Interviewer: The target is a Nudix hydrolase domain-containing protein: MAIALSCGLVLLNEDAEILLAHATETRHWDIPKGAPEPGESDREAALRETREETGLVLAPHTLIELGRFALRRGKDVHLFATRLRRADISLNALICTSMFASYHSGRLIPEMDAYRWASADDVPHYASQSLARLFAVALPLAEIHARLLAAGR

The starting design is a 69-residue minibinder: MNAIFLIIEALYDISDAEEMVAFMHEQLPGVDYDDLRRAYLDFREASDNNDFDRDDLSDFRDDLLDLMQ

A model of the two together, with the target as the first chain:
């Protein structure tokens, strides 16, 4: 039984809020993530997916490794984290260049169409159940934030 | 309104399988009812009910498109 792997980025601000992107034509908000391409490391995949889905170009050495987690049956996520100040990111300037076929029209449109900061209390209101559970139990946002500060980020 | 989009929106709101399949058939009356039920149950099994993501939704959309041919 094959397990699907996504490599993703937990981007926190100074208040330990997480950057979420709205998956176009769904009710779900997600972190930037996706499957690695042939020859790509999981860290490289997380960086590429972040660039494609938000436009953010992040330095690889600023990422800390969080680990690989079972998101749900048959789906794993390999997560990395970094930290930026809210003032350094204009949410209105973020842009998704990866495309999918619209459920309405069948035309190619951006996979992500909106961005927000979400507190730990907000995450269950925006993210999928499995992602919200991950950040509630295995990876509390405050603990990730503390790890980033301890690593000098 | 696009039938596929209406069906995808209903996945968030209709949890009863019989009710959901009836809604799907209302939107796609030319598709065999039992085929719609199978596609729906496959979606729910793969996604653990309400724990679905875009990949699950896109797979489901593709299944419906195949049935519409």
């Amino acid at each position: 039984m094959a397990i699907a792997l996504s490599c993703g980025l937990v981007l926190l601000n100074e208040d330990a809020e997480i950057l979420l992107a709205h998956a176009t034509e769904t009710r779900h908000w997600d972190i930037p993530k996706g499957a690695p391409e042939p020859g790509e490391s999981d860290r490289e995949a997380a960086l590429r997916e972040t660039r494609e889905e938000t436009g953010l170009v992040l330095a690889p050495h600023t990422l800390i490794e969080l680990g690989r987690f079972a998101l749900r049956r048959g789906k794993d996520v390999h997560l990395f984290a970094t930290r930026l100040r809210r003032a350094d990111i204009s949410l209105n300037a973020l842009i998704c260049t990866s495309m999918f076929a619209s459920y309405h029209s069948g035309r190619l449109i951006p996979e992500m169409d909106a961005y927000r900061w979400a507190s730990a209390d907000d995450v269950p209101h925006y993210a999928s159940q499995s992602l919200a559970r991950l950040f509630a139990v295995a990876l509390p946002l405050a603990e990730i934030h503390a790890r980033l500060l301890a690593a000098g980020r | 309104m696009n039938a596929i989009f209406l069906i995808i929106e209903a996945l968030y709101d209709i949890s009863d399988a019989e009710e959901m399949v009836a809604f799907m058939h209302e939107q796609l009356p030319g598709v065999d009812y039992d085929d719609l039920r199978r596609a729906y149950l496959d979606f729910r099994e793969a996604s653990d009910n309400n724990d679905f993501d875009r990949d699950d939704l896109s797979d489901f959309r593709d299944d419906l498109l195949d049935l519409m041919q």

How does it sit?

Designer: All structures and binding effects here are computed rather than measured. On the binder's helix 1, Phe5 and Ile8 lie against target Tyr103, while Glu9, Tyr12 and Asp13 meet target Arg27. Helix 4 also reaches target Tyr103, and the acidic loop before it faces target Arg72 and Lys75. Each candidate is compared with the reference, the best design so far.

Interviewer: What does D51Q do in that loop?

Designer: Computed binding goes down. Asp51 touches target Arg72, Gln129 and Ser130. Glutamine stays beside Ser130 and hydrogen-bonds to target Arg133, but leaves the other two. A short, negative side chain may suit these arginine-rich surroundings better.

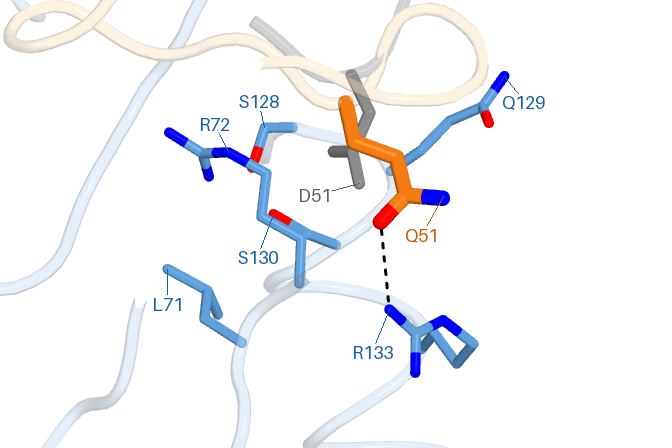
D51Q near target Arg72, Ser130 and Arg133, with the old side chain gray, the new one orange and target residues blue. Each close-up shows one of several predicted models, with close polar atoms joined by dashes; the text counts only contacts that most of the models share.

Interviewer: And D35A+S47T+R61Q?

Designer: Computed binding holds about level, so the start remains the reference. On helix 3, position 35 has no stable target contact, and 47 only grazes target Arg72 either way. On helix 4, Gln61 still touches target Tyr103 but lacks arginine's hydrogen bond to the target's Ala101 backbone.

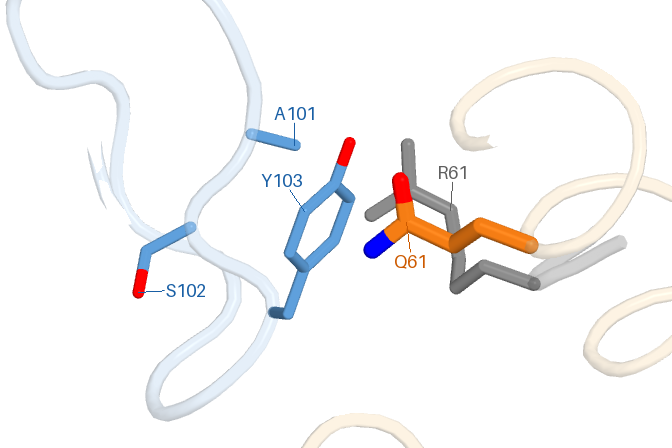
R61Q beside target Ala101, Ser102 and Tyr103.

Interviewer: What about A17V, on helix 2?

Designer: Computed binding goes up, and this becomes the reference. Neither side chain has a lasting target contact, so the effect is presumably indirect. Elsewhere, binder Asp55 gains a salt bridge to target Lys75 and binder Ser47 a backbone hydrogen bond to target Arg72, while binder Asp51 loses its bonds to target Ser130.

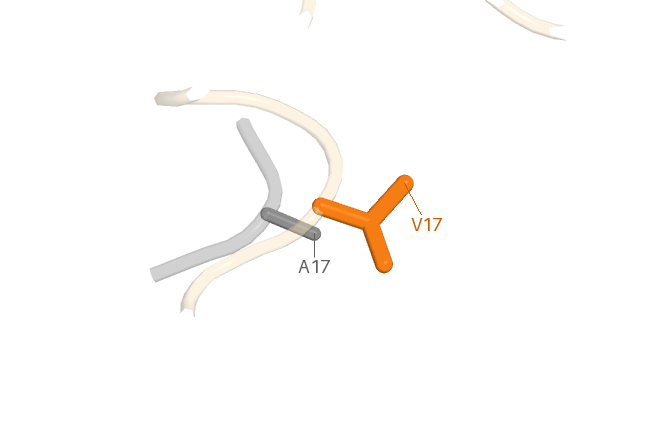
A17V, with no target residue near enough to draw.

Interviewer: How does F5I fare?

Designer: It sends computed binding down. The phenylalanine ring spans target Glu25, Tyr103 and His104, whereas isoleucine reaches only His104. Being hydrophobic is apparently not enough here.

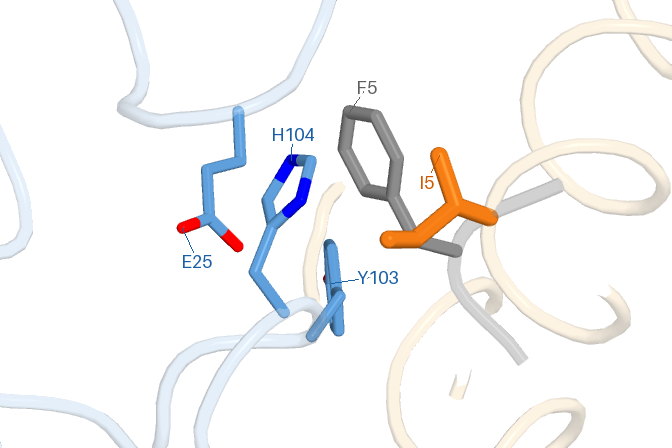
F5I with target Glu25, Tyr103 and His104.

Interviewer: Take E9D+D13G+S47N.

Designer: Computed binding drops. Asp9 preserves a salt bridge to target Arg27, but Gly13 cannot, and Asn47 loses serine's backbone hydrogen bond to target Arg72. Glycine may also loosen helix 1, though the substitutions' effects cannot be separated.

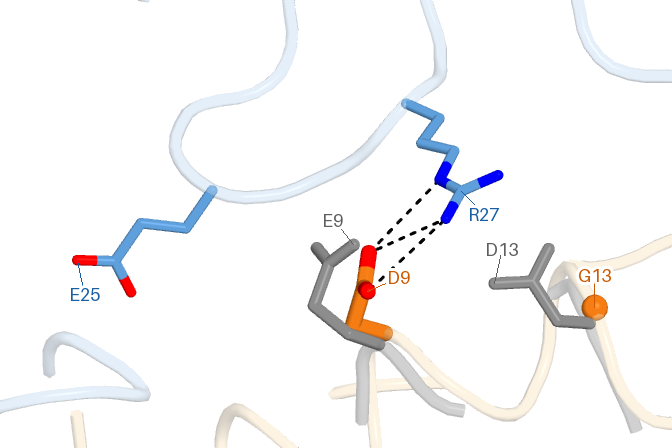
E9D and D13G near target Glu25 and Arg27.

Interviewer: What happens with N2S+D42K+R44L?

Designer: Computed binding rises, and all three join Val17 in the reference. Near the binder's N terminus, Asn2 hydrogen-bonds to target His104, while Ser2 bonds to the target's Tyr103 backbone. Positions 42 and 44, on helix 3, have no persistent target contact before or after. No single substitution can take the credit.

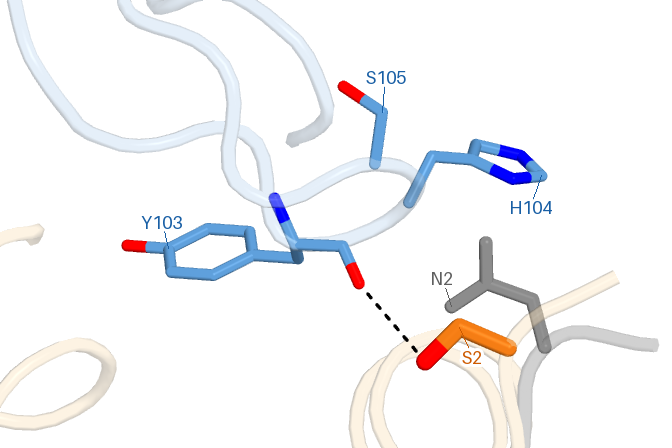
N2S beside target Tyr103, His104 and Ser105.

Interviewer: And Y12Q, on helix 1?

Designer: Down goes computed binding. Glutamine retains tyrosine's hydrogen bond to the target's Arg27 backbone but gives up contact with target Thr26 and His28. Binder Glu9 also loses its salt bridge to that arginine. This suggests the ring's broad surface matters.

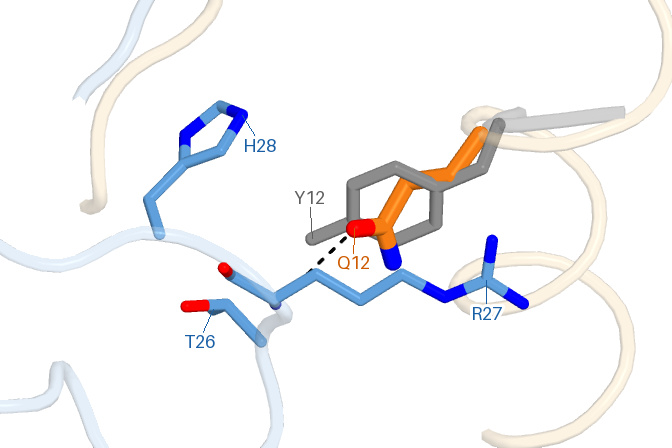
Y12Q with target Thr26, Arg27 and His28.

Interviewer: What does L57F do on helix 4?

Designer: Computed binding falls sharply. Leucine rests against target Tyr103, and phenylalanine keeps that contact while adding target Thr26. The contacts do not explain the loss, though the bulky ring may fit poorly.

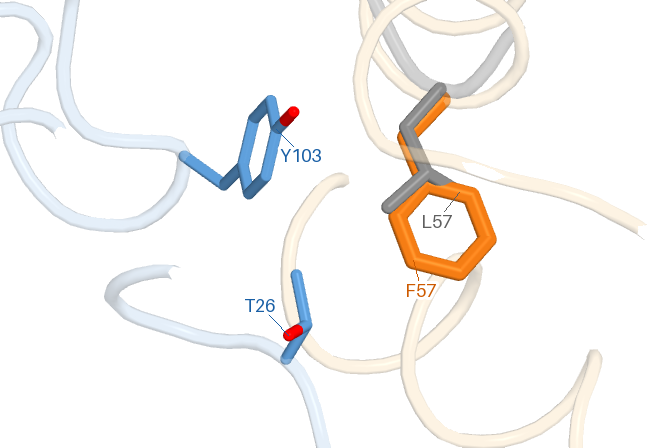
L57F near target Thr26 and Tyr103.

Interviewer: How about F5Q+Y12S+R54F?

Designer: Computed binding goes far down. The binder cannot be placed reliably, so its new contacts are unknown. The candidate removes both contacting rings from helix 1, along with helix 4's Arg54, which in the reference touches target Phe100 and hydrogen-bonds to target Tyr103 and the backbones of Thr24 and Glu111. Any of these losses could contribute.

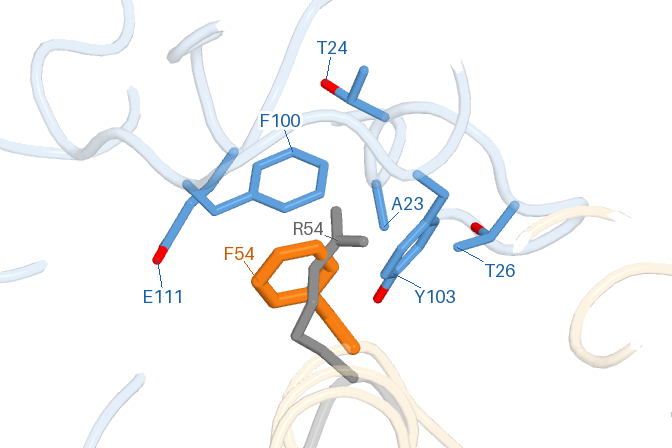
R54F among target Thr24, Phe100, Tyr103 and Glu111.

Interviewer: And I8T+E9A+Y12W?

Designer: There is a large drop in computed binding. Tryptophan covers the same target residues as tyrosine, without its hydrogen bond. Thr8 loses contact with target Tyr103, Ala9 cannot pair with target Arg27, and binder Phe5 slips off target Glu25 and Tyr103. The damage seems spread along helix 1.

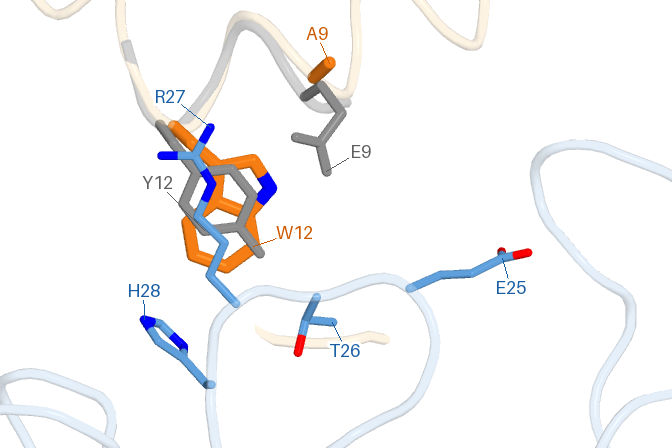
Y12W and E9A near target Thr26, Arg27 and His28.

Interviewer: What comes of F5G?

Designer: Computed binding goes down. With no side chain, glycine only brushes target Tyr103 and His104 and misses Glu25, probably leaving bare the surface that the ring covers.

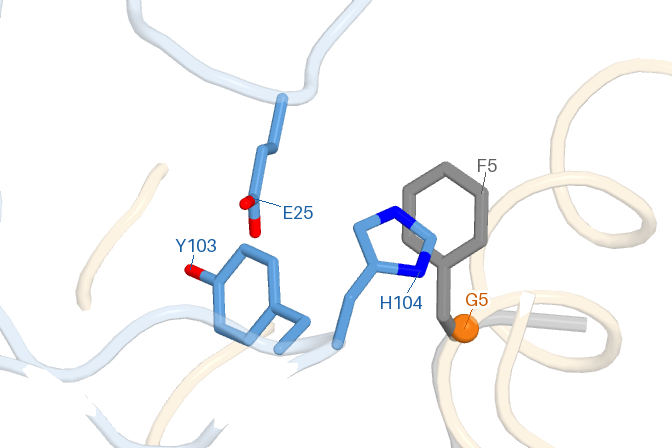
F5G beside target Glu25, Tyr103 and His104.

Interviewer: And F5R?

Designer: That takes computed binding steeply down. Of the ring's partners, arginine keeps only target His104, and it forms no salt bridge with target Glu25. Binder Ser58 also loses its hydrogen bond to target Tyr103. A flexible, charged chain seems a poor replacement for a flat ring.

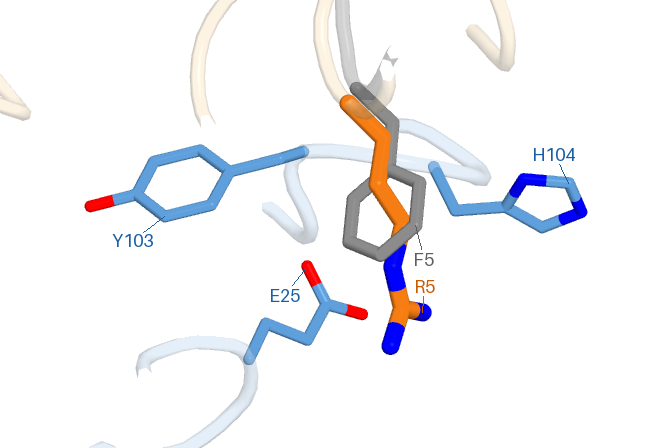
F5R near target Glu25, Tyr103 and His104.

Interviewer: What about R61M?

Designer: Computed binding declines. Methionine stays against target Tyr103 but loses the hydrogen bond to the target's Ala101 backbone. The candidate containing R61Q loses it too and holds level, so that bond is unlikely to be the whole explanation. Polarity may help here, though that candidate's other substitutions cloud the comparison.

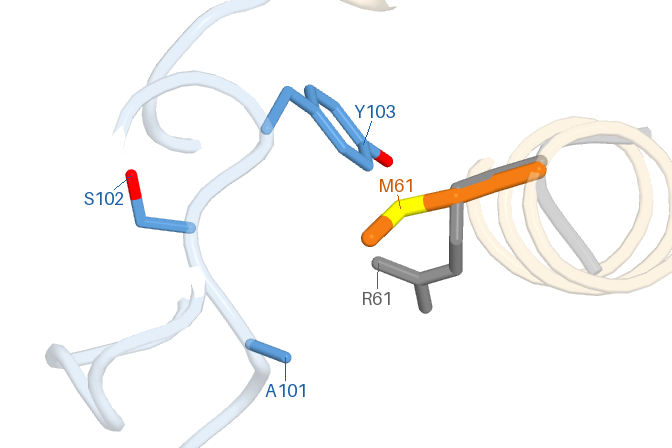
R61M with target Ala101, Ser102 and Tyr103.

Interviewer: How does S58N do, on the same helix?

Designer: Computed binding goes up, and Asn58 enters the reference. Both serine and asparagine hydrogen-bond to target Tyr103, so the contacts leave the gain unexplained. The longer amide might reach its partner more comfortably.

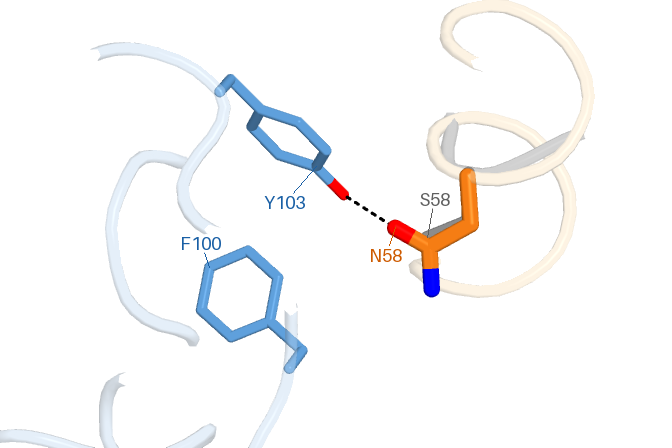
S58N near target Phe100 and Tyr103.

Interviewer: And Y12F?

Designer: Computed binding is essentially unchanged, and Tyr12 stays. Phenylalanine forfeits the hydrogen bond to the target's Arg27 backbone but lies against target Thr26, Arg27 and His28. Taken with Y12Q, this implies that the ring matters more than the hydroxyl.

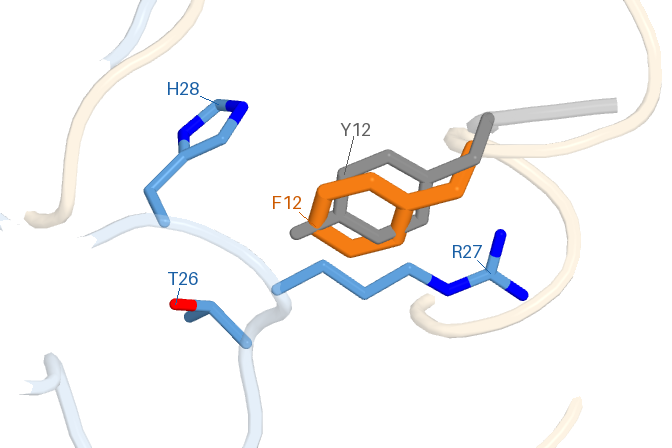
Y12F beside target Thr26, Arg27 and His28.

Interviewer: What does I8L+D53L+L57M give?

Designer: Computed binding goes down a long way. Leu8 and Met57 both maintain contact with target Tyr103. In the loop, Leu53 trades aspartate's salt bridge to target Lys75 for contact with target Arg72. Losing charge beside this basic patch is a plausible cost, but the shape changes could matter too.

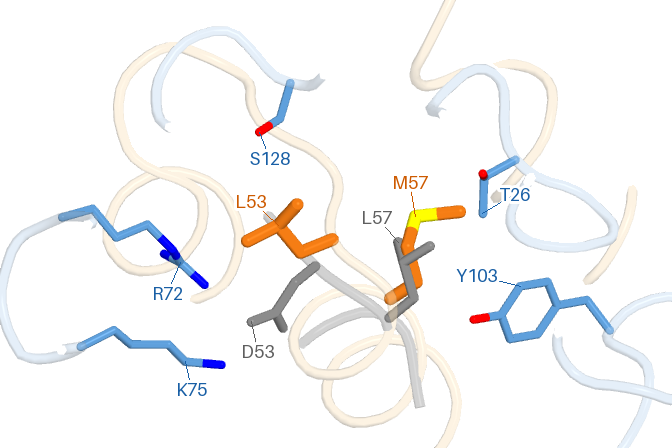
D53L and L57M with target Arg72, Lys75 and Tyr103.

Interviewer: And A46E, on helix 3?

Designer: Computed binding stays about the same, so the reference keeps alanine. Either residue hydrogen-bonds to target Arg72 through its own backbone, which may be why the side chain makes little difference.

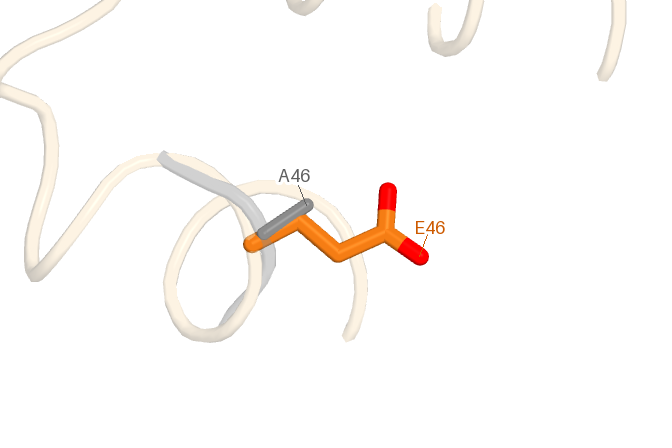
A46E, with no target residue close enough to show.

Interviewer: Which design ranks highest overall?

Designer: The one carrying N2S+A17V+D42K+R44L+S58N, with computed binding far above the start and a confidently predicted interface. Its sequence is: MSAIFLIIEALYDISDVEEMVAFMHEQLPGVDYDDLRRAYLKFLEASDNNDFDRDDLNDFRDDLLDLMQ

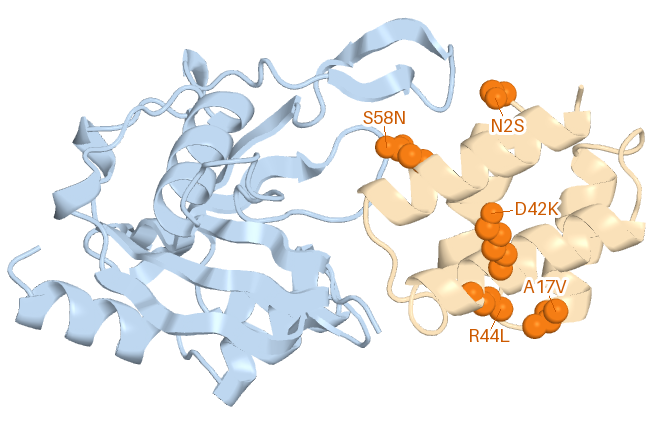
The final complex, with the target pale blue, the binder pale orange and side chains that differ from the start as orange spheres.

Interviewer: So what does this target want from a binder?

Designer: The predictions favor surrounding target Tyr103 and His104. On the binder, that means phenylalanine at 5, leucine rather than phenylalanine at 57, asparagine at 58 and probably a polar residue at 61. Binder Ile8 and Arg54 complete this patch, though neither is varied alone.

At target Arg27 and His28, they favor tyrosine or phenylalanine at binder position 12, with acids at 9 and 13 likely helping. Facing target Arg72, Arg73 and Lys75, they favor an acidic stretch, including binder Asp51 and probably Asp53. Away from the interface, Val17 is worth keeping, and Ser2, Lys42 and Leu44 are supported as a group.

Avoid removing the rings at 5 and 12 or neutralizing the loop's aspartates, and do not assume that an extra contact, as with Phe57, raises predicted binding.